The target was a protein containing an N-acetyltransferase domain. Its binding site was a largely hydrophobic surface formed by a helix and neighbouring strands, with a few charged side chains.

Target sequence: MKLGYRPVEERDIPRICSFARDEEELFFFFPAASWPLTHEQLRHSIAQRSDSTVIEQDGRVVGFANFYQWQTEGTCTIGNVIIDPEARAGGIGGHLIRHMIDTALSKHRAGQVTLSCFNSNVAGLLLYPKLGFTPYAIEERKDKSGQRVALIHLRYAQA

Starting binder, a 64-residue miniprotein: KKPNMTKKELLEYIEEQMEKHKDNKSLFLWLTGLKELLKKHPKEKEKFFAKFLQDFVDALVKHF

On the target, the helix contributed V122, L125, L126, P129 and K130, and a loop supplied N119. The strands provided F133 through E140, R148 through A150, I152 and L154. The binder met this surface mainly with its second and third helices. Below, every residue numbered above 64 belongs to the target, and the rest belong to the binder.

All structures and effects here came from a structure prediction model, and real binding may differ. Each variant was compared with its parent, the best design up to that point.

## Variant 1: S26->T

S26, in the binder's second helix, only grazed the target's L126, P129 and K130. With S26->T, the variant was predicted to bind more tightly and became the parent. Threonine rested against P129, while binder W30 gained contacts with F133 and T134 and a hydrogen bond to the F133 backbone. The added methyl group probably improved the fit against the proline and helped seat the tryptophan.

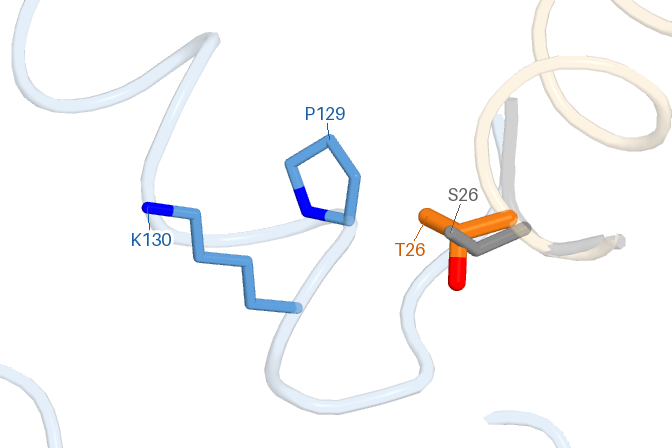
S26->T near target P129 and K130, with the old binder overlaid on the new pose, the old side chain gray, the new one orange and target residues blue. Dashes in these pictures mark polar contacts in a single prediction; the text counts only contacts that most of the models share.

## Variant 2: F64->A

F64->A removed the ring of the binder's last residue, which lay against L126, P129 and K130. This variant came out behind in the prediction, and F64 stayed. Alanine made no lasting contact, suggesting that even a terminal residue could usefully cover the target helix.

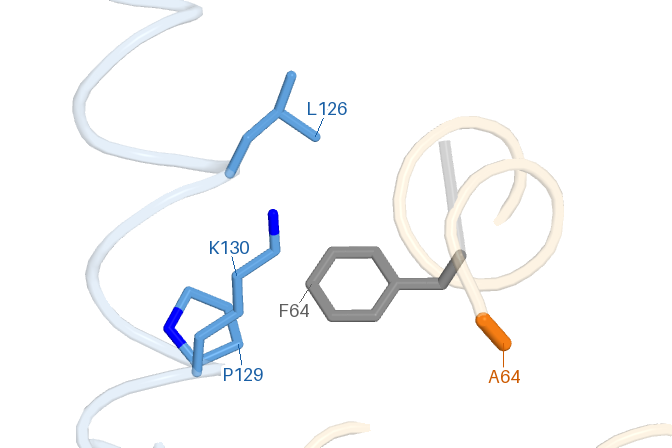
F64->A beside target L126, P129 and K130.

## Variant 3: F52->V

In the third helix, F52->V replaced a ring that touched the target's N119 and A150. Predicted binding was tighter, and the mutation was carried forward. Valine kept both partners, so the contacts alone did not explain the gain. A compact side chain may have fitted the space more comfortably.

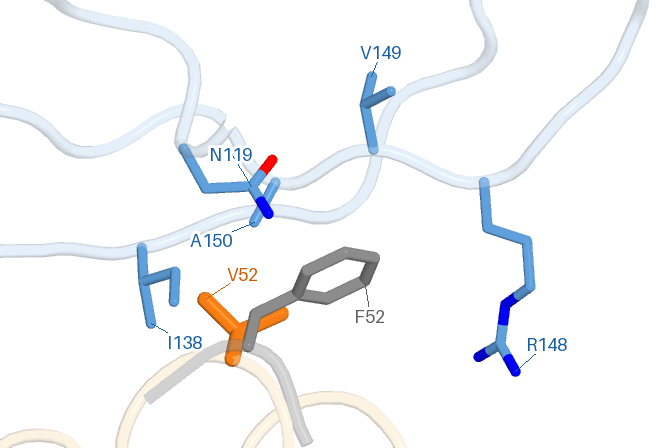
F52->V among target N119, I138, R148, V149 and A150.

## Variant 4: K45->Y

The binder's loop residue K45 leaned on E140 and formed a salt bridge with it. After K45->Y, the variant was predicted to bind far more weakly and was set aside. Tyrosine found no steady partner, and binder F48 and L53 lost their respective contacts with E140 and I138. Removing the charge pair probably loosened this whole end of the interface.

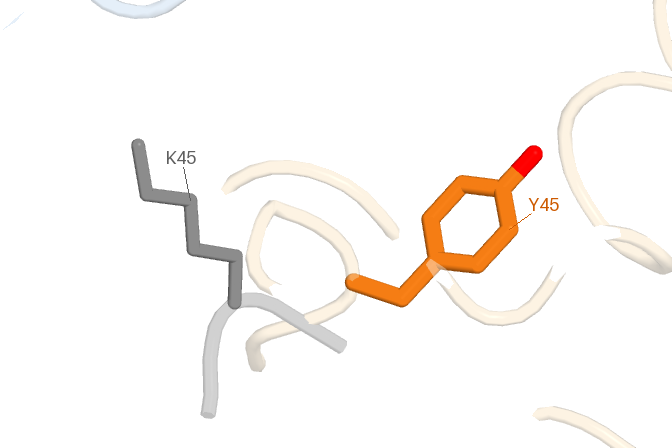
K45->Y with the old binder overlaid on the new pose and no target residue near enough to draw.

## Variant 5: F48->A

F48->A cut back a third-helix side chain that spanned E140, R148, V149 and A150. The prediction put this variant far behind, so F48 was retained. The model could no longer place the binder with confidence. The ring likely served as an anchor, since even charged residues such as glutamate and arginine offer nonpolar carbon atoms to lie against.

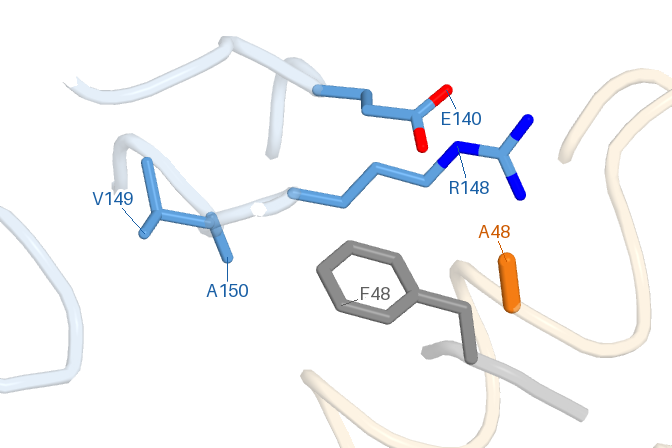
F48->A with target E140, R148, V149 and A150.

## Variant 6: F49->H

Neighbouring F49 lay along the target strand at I138, E139 and E140. F49->H gave much weaker predicted binding and was not kept. Histidine made only a glancing contact with I138. Although also aromatic, its smaller and more polar ring was probably a poor cover for this stretch.

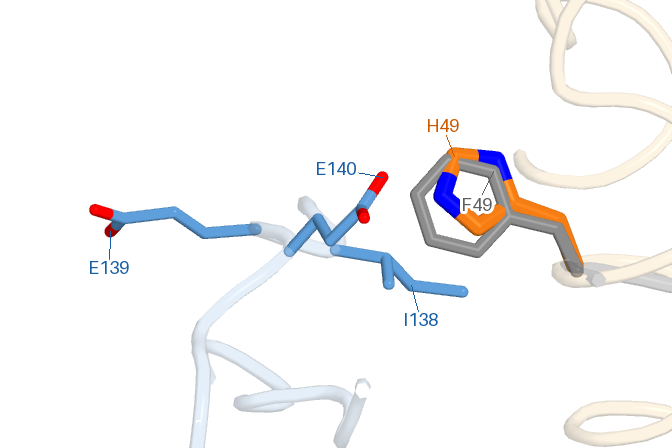
F49->H alongside target I138, E139 and E140.

## Variant 7: H63->E

H63->E placed a negative charge at the end of the third helix, where histidine touched L126. The variant came out about level in the prediction, and the parent kept H63. Glutamate still reached L126 and added a salt bridge with K130. Exposed charge pairs often give little net benefit because water already solvates both partners well, which may have applied here.

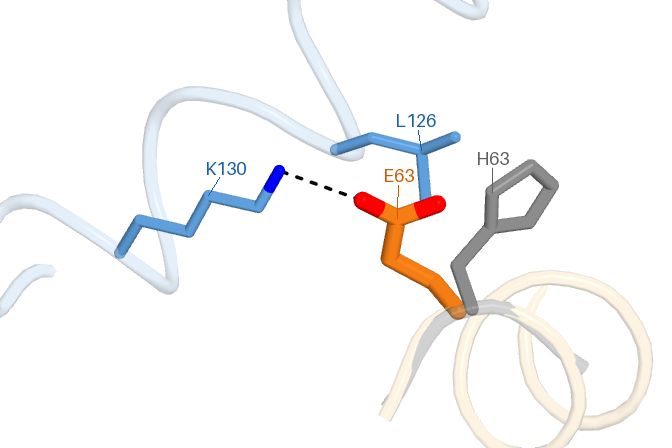
H63->E next to target L126 and K130.

## Variant 8: L37->Y

L37, in the second helix, sat on the target strand from P135 through I138. With L37->Y, the design fell far behind in the prediction, and leucine stayed. No reliable bound arrangement emerged. The likely cause was crowding, with a long, rigid ring forced into a space that leucine already filled.

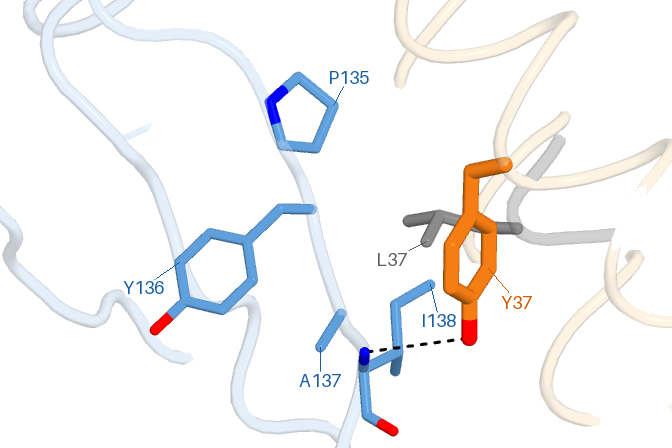
L37->Y with target P135, Y136, A137 and I138.

## Variant 9: G33->Y

G33->Y added a large side chain where the second helix just brushed P135. The variant was predicted to bind more weakly and was dropped. Tyrosine contacted T134 and P135, and binder V52 reached I138. However, T26 lost its packing against P129, W30 against F133, and L34 against P135. The ring apparently won its own contacts by displacing its neighbours.

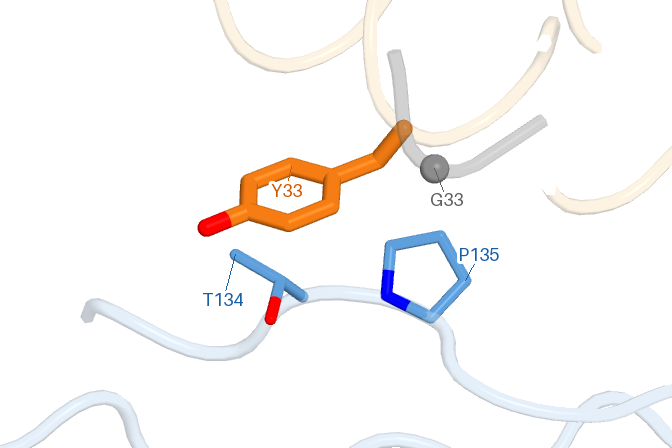
G33->Y near target T134 and P135.

## Variant 10: A59->L

A59, in the third helix, scarcely reached L126. Lengthening it through A59->L put the variant ahead in the prediction and made it the new parent. Leucine nestled against V122, L125 and L126, probably burying a hydrophobic patch on the target helix that alanine had been too short to cover.

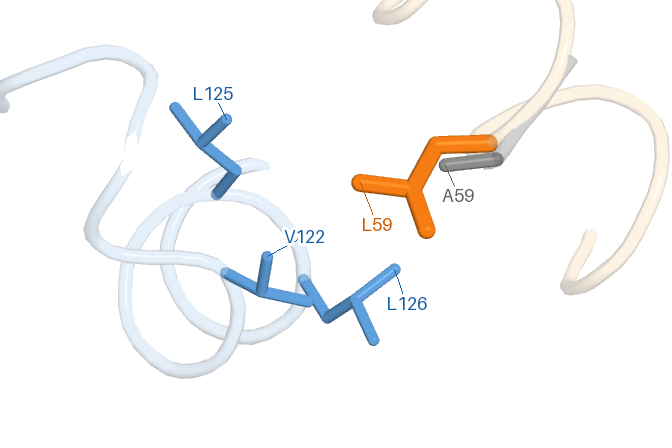
A59->L facing target V122, L125 and L126.

## Variant 11: T26->V

T26->V exchanged a hydroxyl for a methyl group on the binder residue resting against P129. Predicted binding was essentially unchanged, so T26 remained. Valine held the same contact, and binder L29 settled against T134. This suggested that threonine's advantage over serine came from its branched shape, with the hydroxyl being dispensable.

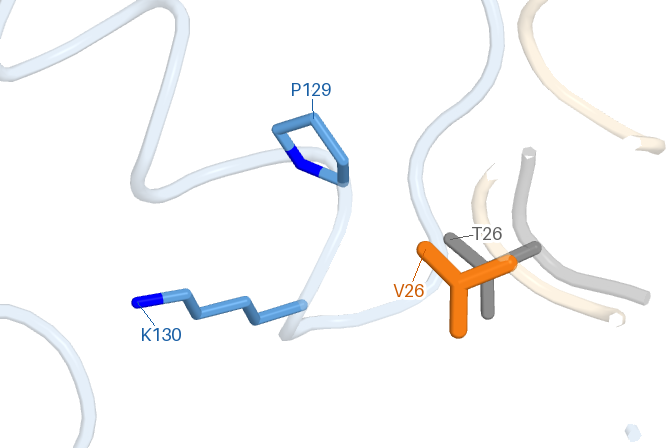
T26->V beside target P129 and K130.

## Variant 12: F48->L

F48->L put an aliphatic side chain in place of the ring covering E140, R148, V149 and A150. The resulting design was predicted to bind far more weakly, and the parent stood. Leucine reached E140 and R148 but missed V149 and A150, while binder L53 lost I138. Together with the alanine variant, this implied that the position needed the breadth of a ring as well as hydrophobicity.

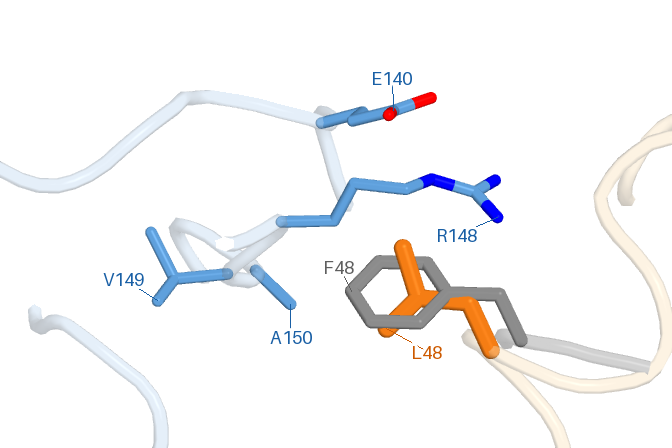
F48->L with target E140, R148, V149 and A150.

## Variant 13: V52->S

V52 touched N119 and A150, and V52->S made it smaller and polar. This variant came out behind in the prediction, leaving valine in place. Serine only skimmed the same residues. Since valine had also outranked phenylalanine, the position appeared to suit a nonpolar side chain of modest size.

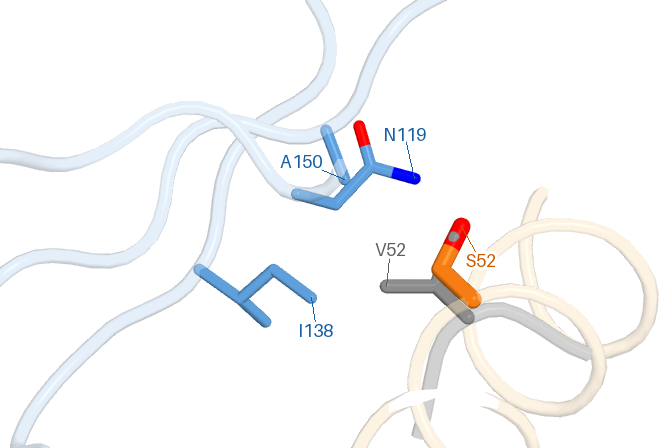
V52->S among target N119, I138 and A150.

## Variant 14: F56->I

F56, midway along the third helix, contacted L125 on the target helix and I152 on a strand. The F56->I variant was predicted to bind more tightly and took over as parent. Isoleucine had the same partners, leaving the gain unexplained by contacts. Its smaller, branched shape may have sat more easily between helix and strand.

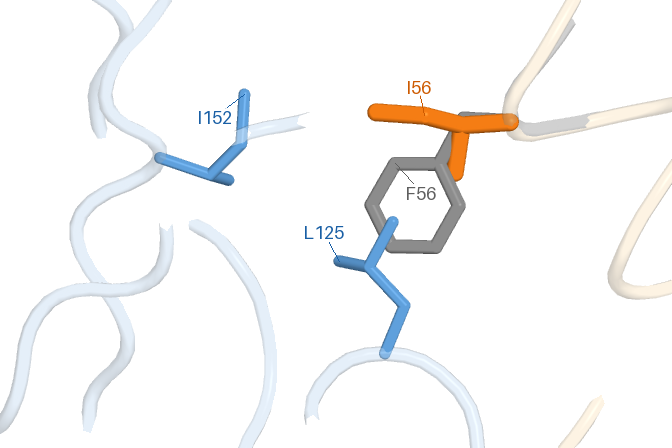
F56->I against target L125 and I152.

## Variant 15: L29->Y

L29->Y introduced a ring in the second helix, where leucine made only slight contact with T134. The prediction showed no clear difference, and L29 was kept. Tyrosine likewise just grazed T134, so its extra bulk seemed to add nothing to the interface.

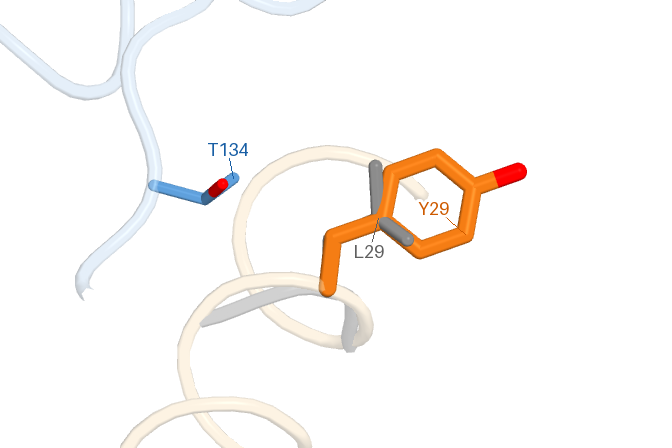
L29->Y near target T134.

## Variant 16: L29->F

L29->F replaced the same leucine, still only lightly touching T134, with a ring lacking the hydroxyl. It came out behind in the prediction and was not adopted. Phenylalanine pressed against P129, F133 and T134, while binder W30 lost its packing with F133. Unlike tyrosine, this ring entered the interface, where it may have competed with the tryptophan.

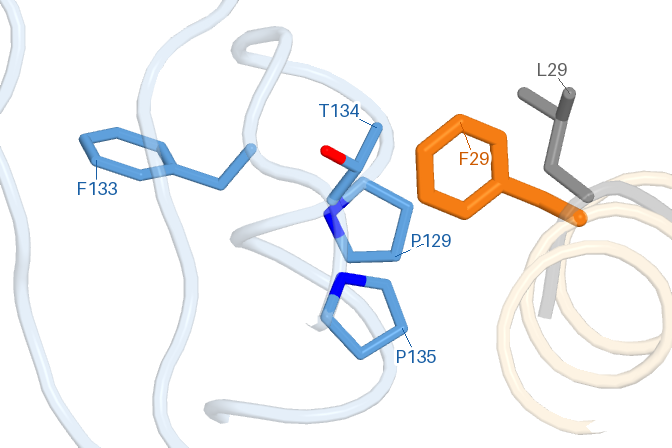
L29->F near target P129, F133, T134 and P135, with the old binder overlaid on the new pose.

## The resulting design

The best design overall carried S26->T, F52->V, F56->I and A59->L. It came out far ahead of the start in the prediction, with a confidently modelled interface.

Final sequence: KKPNMTKKELLEYIEEQMEKHKDNKTLFLWLTGLKELLKKHPKEKEKFFAKVLQDIVDLLVKHF

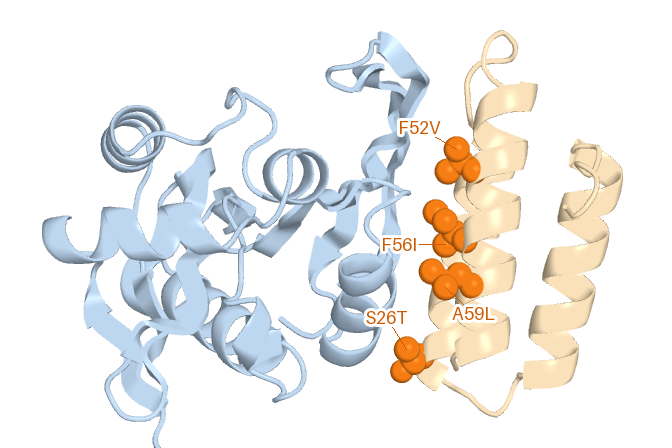
The whole final complex, with the target pale blue, the binder pale orange and side chains that differ from the start as orange spheres.

## What the target asked of a binder

The predictions depended most on the binder residues facing the target strands. They favored phenylalanine at 48 over E140 and R148 through A150, phenylalanine at 49 along I138 through E140, leucine at 37, and lysine at 45 to pair with E140. Every replacement tried at these positions carried a large predicted cost. Binder W30, L34 and L53 also lay in the interface, but were never mutated.

Around the target helix, the predictions favored nonpolar side chains sized to the space: valine at 52, isoleucine at 56, leucine at 59 and phenylalanine at 64. Position 26 suited a small branched residue, either threonine or valine, and position 63 accepted histidine or glutamate.

The predictions disfavored shrinking the rings at 48 and 64, placing smaller polar residues at 49 or 52, and trading the charge at 45 for a ring. They also disfavored tyrosine at 33 or 37 and phenylalanine at 29, although tyrosine at 29 was tolerated. Added bulk appeared to help where it reached uncovered target surface and left the neighbouring contacts intact.